# Interface mutations in a minibinder against the phage lambda side tail fibre

Target, repeat 2 of the bacteriophage lambda side tail fibre protein Stf: MPTASYVKYTAAIEPLLEGINAGTDSWKIALALTVNAADTTFTAGTTDLATAGGYTAGGNAASITSATQTAGTYKLVLASPAVWTGSGAGFTFRYAILWDATTSTPVAYWDYGSSVTVASGDAVTVTLDATNGVFQAT

Starting design, a 92-residue minibinder: SIEEEVLEEALELIEELEEDFKKYLEGEYPVEVATKDGEEVSAKKPSKNSEASLQRIYKNAKKQILRQVISRYYDSEEEAQEAFARLVERVQ

The site has three main parts. The binder's short strand pairs with the target strand at T125–T127, and its helix 1 lies against target R94, S114, S115 and T117. Its helix 2 runs from target A119 to the loops at L33–N36 and T46–A50. All structures and effects on binding described here come from computation, not experiment.

## Binder loops around the strand

Round 1 introduces E32P and N49Q, and the pair is predicted to be beneficial. Binder E32 has no stable partner, whereas the proline rests on target P2 and V116. Glutamine at 49 packs against target A119, which the shorter asparagine only grazes. Added packing at either position could explain the gain. Both mutations enter the working design, the best so far and the basis for the next round.

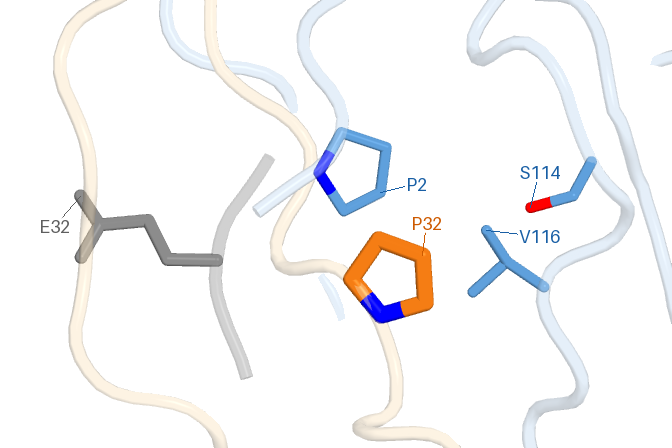
E32P near target P2, S114 and V116, with the old side chain overlaid in gray, the new one in orange and target residues in blue. Here and below, any dashes link polar atoms that lie close in one sampled model; some don't hold up in repeat predictions, and the text doesn't count them.

## The helices and neighbouring positions

Round 2 combines V41A and Q68A, and predicted affinity is far lower. Binder V41 has no steady contact in the working design, but Q68 hydrogen bonds to the backbone of target L33, T34 and T47, bridging two loops. Alanine cannot make these bonds, which is the likelier cause, although the variant cannot be placed reliably on the target.

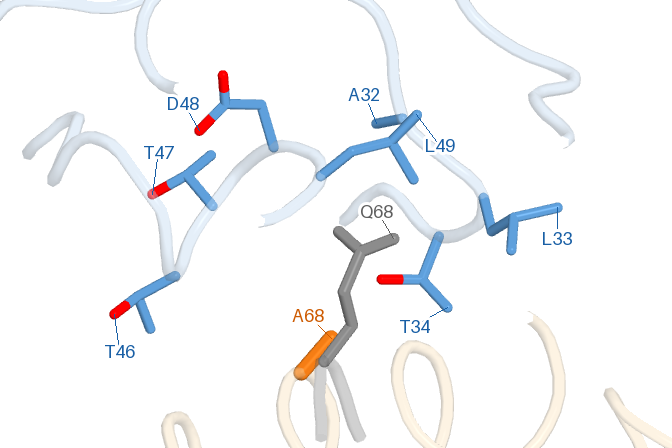
Q68A among target L33, T34, T46 and T47.

Round 3, Q64D with Q68A, is predicted to weaken binding greatly. Binder Q64 lies against target L49 and A50 and bonds to the A50 backbone, so both mutations alter backbone-binding glutamines. No dependable model of the complex emerges, and their effects cannot be separated.

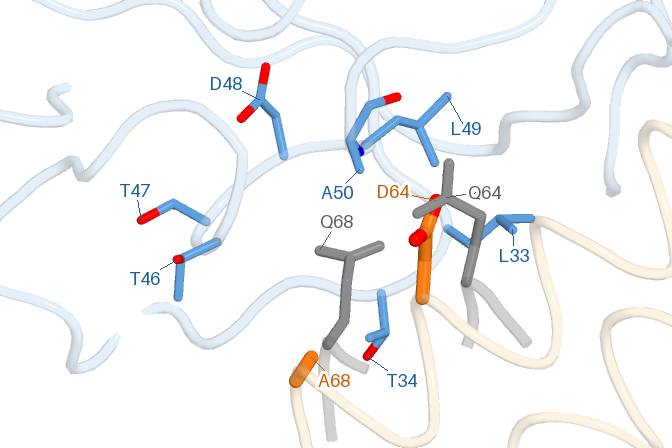
Q64D and Q68A, overlaid on the earlier pose, near target L33, T34 and T46–A50.

Round 4 tests L13D and S71N, which are predicted to be strongly deleterious. Binder L13 packs against target T34, and binder S71 against target T46. The variant's binding mode is uncertain, but partly burying a charge in place of leucine is a plausible cost.

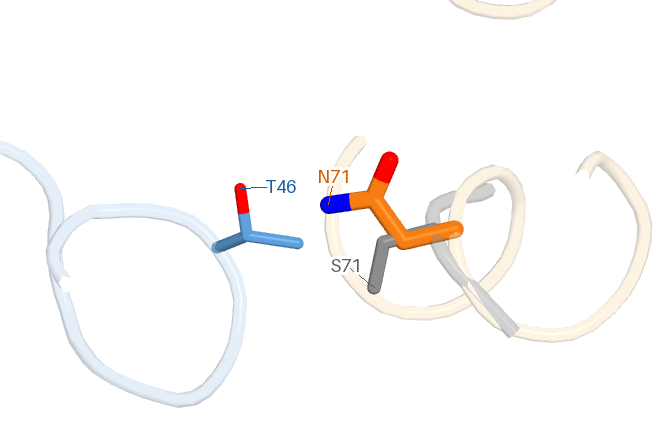
S71N, overlaid on the earlier pose, beside target T46.

Round 5 makes D20A, A34D, S47E and R72E, and comes out far behind in the prediction. Binder D20, S47 and R72 hydrogen bond to target S115, D122 and T34, respectively, while binder A34 touches target Y112 and V126. With no trustworthy structure, lost bonds and acidic groups near hydrophobic or acidic surface are only possible explanations. The round 1 variant remains the working design.

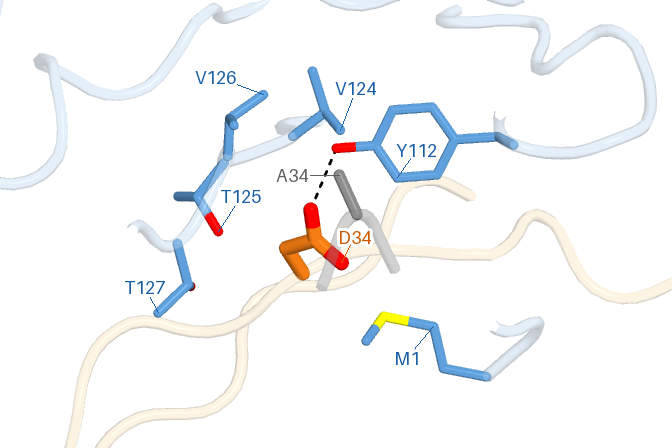
A34D near target Y112 and V124–T127.

## Helix 2 and the target's L33–N36 loop

Round 6 brings D37R, E39D, Q64V and R72Y, and predicted affinity is higher. Binder R72 bonds to target T34 and touches N36. The tyrosine lies along target T34, V35 and N36 and bonds to the backbone of T34 and V35. Valine at 64 trades contacts with target L49 and A50 for packing against L33.

D37R removes a negative charge near target D129, although binder R37 and D39 only brush the surface. Better loop contact and reduced repulsion may both contribute, and all four mutations are carried forward.

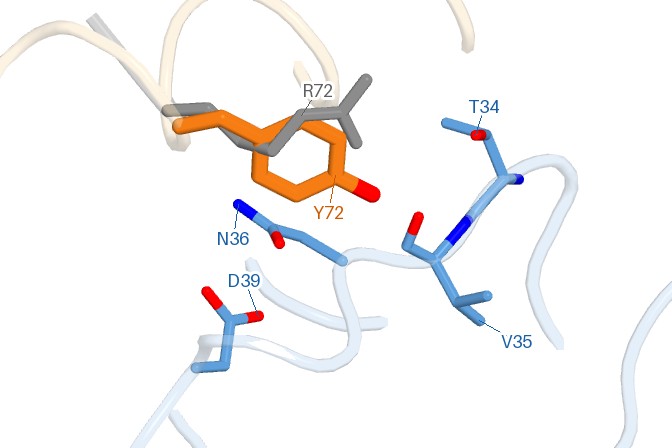
R72Y beside target T34, V35, N36 and D39.

In round 7, L13A with V64D is predicted to be helpful. Alanine at 13 gives up most of the contact with target T34, while binder I65 gains packing there and Y72 gains a hydrogen bond. Position 64 shifts from target L33 to L49. Helix 2 may settle more closely against the loop. Since D64 is tolerated here, Q68A becomes the stronger suspect in round 3. Both mutations join the working design.

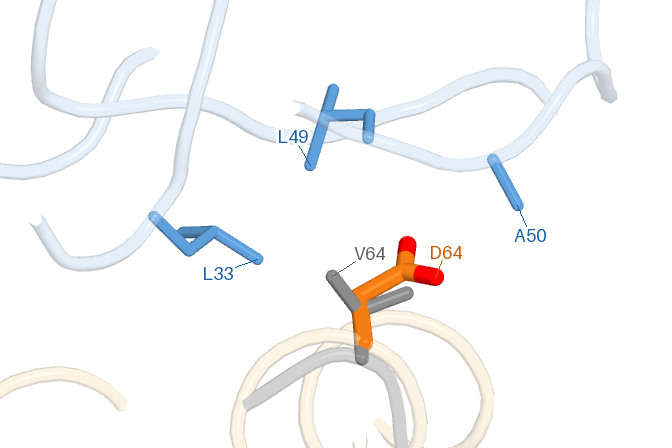
V64D near target L33, L49 and A50.

## The paired strands and adjacent helix contacts

Round 8 combines Y24I, E40R, I57N and Q68A, a set predicted to be very harmful. Binder Y24 and I57 both cover target T117, and binder E40 pairs with target T127 through the backbone. The variant finds no reliable placement. Loss of the Q68 bridge may suffice, though disturbed packing around target T117 could add to it.

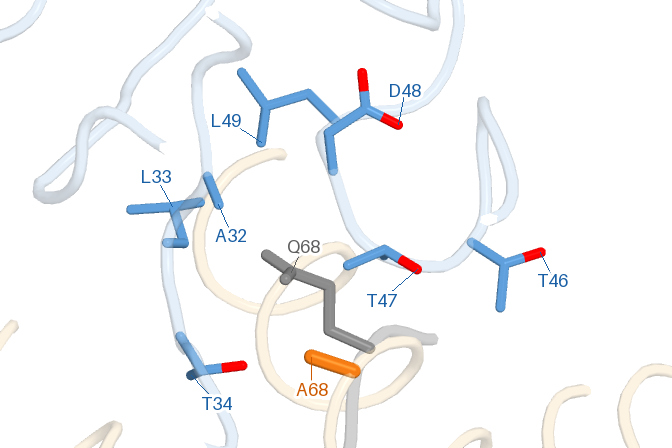
Q68A, overlaid on the earlier pose, among target L33, T34 and T47.

With R37Q, S42P, Y58F and D64K in round 9, predicted affinity is much lower. Proline lacks the amide hydrogen used in strand pairing and may disrupt the backbone bond between binder S42 and target T125. Phenylalanine lacks the hydroxyl with which binder Y58 bonds to target T117. Binder D64 touches target L49, and binder R37 is peripheral. The new arrangement is too uncertain to single out a cause.

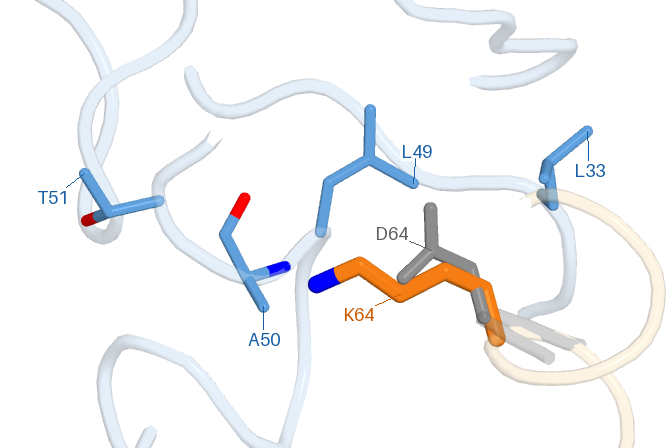
D64K, overlaid on the earlier pose, near target L33, L49 and A50.

Round 10, V33I with I57V, is predicted to be neutral. Position 33 moves from glancing contact with target P2 and A4 to packing against M1. Valine at 57 keeps target T117 and exchanges A119 for A89–F91. These conservative changes appear to swap comparable contacts, and neither is retained.

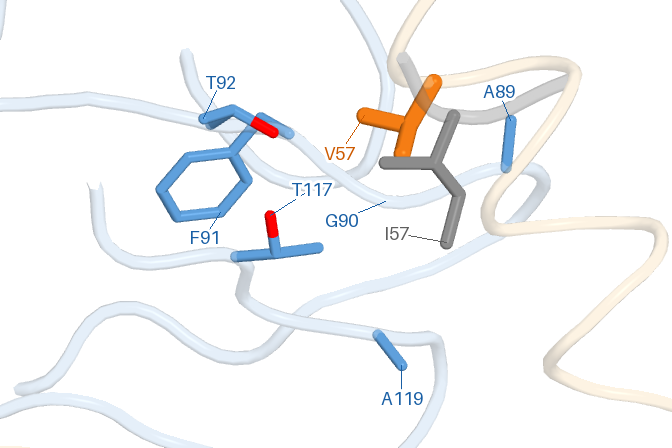
I57V near target A89–T92, T117 and A119.

## The end of helix 2 and the interface rim

Round 11 tests R56E and Y72R, which are predicted to weaken binding. Position 56, previously without a stable partner, now touches target A89. Arginine at 72 still bonds to target T34 but loses the backbone bonds to T34 and V35, and binder Q68 stops packing against target T34. New contacts with target T46, D48 and A50 apparently do not compensate.

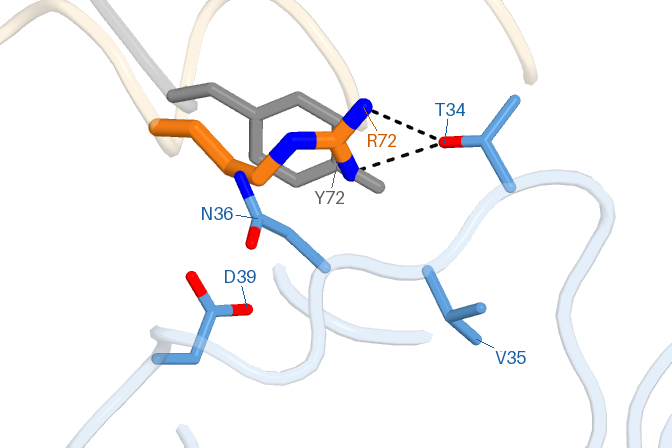
Y72R beside target T34, V35, N36 and D39.

Round 12 introduces P30D, R37I, E40I and K44P, and falls far behind in the prediction. Binder P30, R37 and K44 hardly reach the target, and binder E40 bonds through its backbone, so the contacts do not explain the loss. No credible complex is obtained. Removing one proline and adding another may distort the loops flanking the strand.

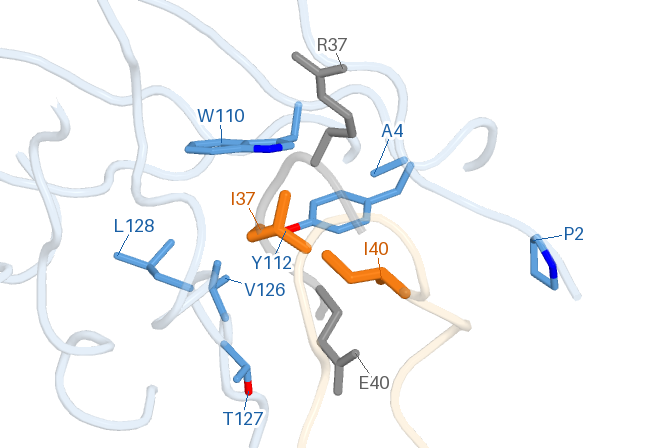
E40I and R37I near target W110, Y112 and V126–L128.

In round 13, Q68A with Y72Q is predicted to be strongly deleterious. Alanine at 68 loses the bridging bonds and only skims target T34 and T46. Glutamine at 72 bonds to target N36 and D39 instead of T34 and V35, and binder D64 gains a bond to the target A50 backbone. These substitutes seem unable to replace the hold on target L33–V35.

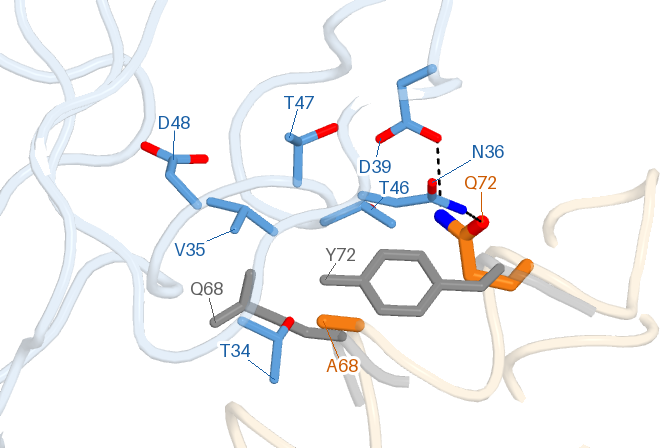
Y72Q and Q68A near target T34–N36, D39 and T46–D48.

Round 14 makes D20N, E40K, Y72R and E77F, and predicted affinity is far lower. Binder N20 keeps the hydrogen bonds to target S115 but loses packing there and at S114. Binder K40 preserves strand pairing, and position 77 has no lasting contact before or after. Arginine at 72 again lacks the tyrosine's backbone bonds, though the contacts only partly account for so large a drop.

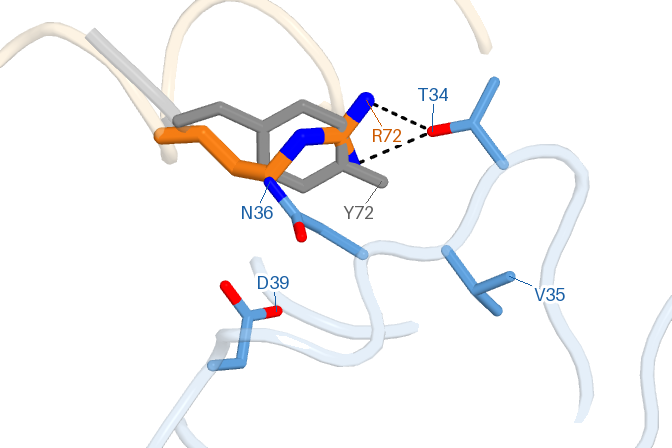
Y72R with target T34–N36 and D39.

Round 15, comprising Y24L, G38F, E40R and I57M, comes out behind in the prediction. Binder L24, R40 and M57 keep their predecessors' contacts, and F38 packs against target Y6, W110 and N132, where glycine makes little contact. However, binder V41 loses target F93, and binder Y58 loses its bond to target T117. Added bulk may shift the neighbouring interface.

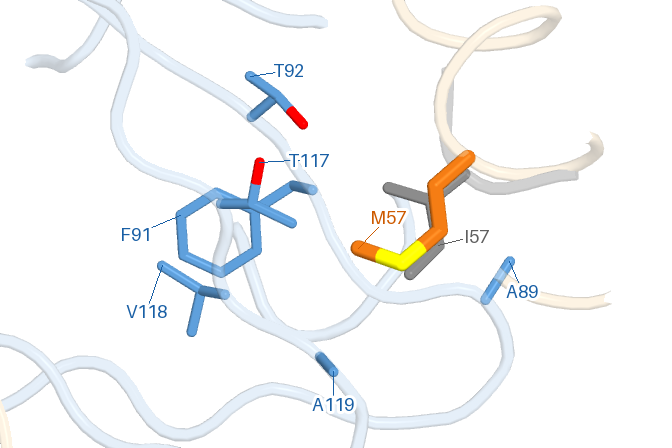
I57M near target A89, F91, T117 and A119.

Round 16 pairs R37A with Y72L and is predicted to weaken binding sharply. Position 37 stays marginal, while leucine at 72 retains only packing against target N36. Loss of the tyrosine's hydrogen bonds and broad ring contact is the likelier cause.

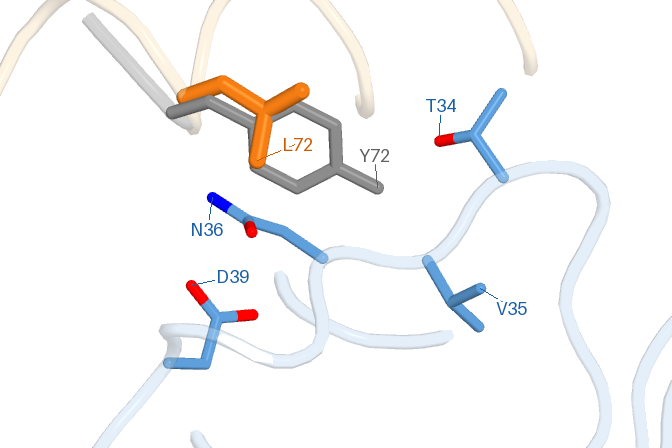
Y72L beside target T34, V35, N36 and D39.

## The whole interface

The best design is the round 7 variant, whose predicted affinity is far higher than that of the starting design. It carries L13A, E32P, D37R, E39D, N49Q, Q64D and R72Y.

Final sequence: SIEEEVLEEALEAIEELEEDFKKYLEGEYPVPVATKRGDEVSAKKPSKQSEASLQRIYKNAKKDILRQVISYYYDSEEEAQEAFARLVERVQ

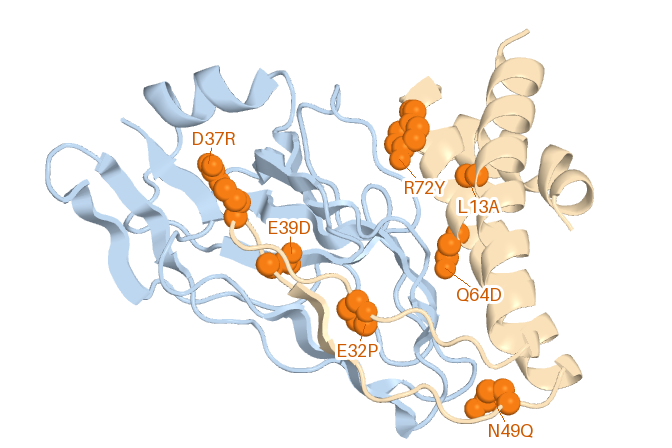
The final complex, with the target in pale blue, the binder in pale orange and side chains that differ from the start as orange spheres.

Every round changes several residues, so individual preferences are inferences. The predictions most consistently favor side chains that hydrogen bond to the backbone of the target's L33–V35 segment: glutamine at binder position 68 and tyrosine at 72, supported by hydrophobic I65. Every variant that replaces Q68 or Y72 falls behind.

They also favor an intact binder strand at 40–42 paired with target T125–T127, with binder V41 against target F93 and Y112. Around target T117, the favored design uses Y24 and an aliphatic residue at 57 for packing, and Y58 for a hydrogen bond. Acidic binder E16 and D20 engage target R94 and S115, respectively. Binder position 64 appears more permissive, accepting glutamine, valine or aspartate.

In the binder, the predictions argue against alanine at 68 and against arginine, glutamine or leucine in place of Y72. More tentatively, they disfavor new prolines at 42 or 44 and aspartate at 13 or 34. Extra contacts at the rim bring no predicted gain when the central hydrogen bonds are lost.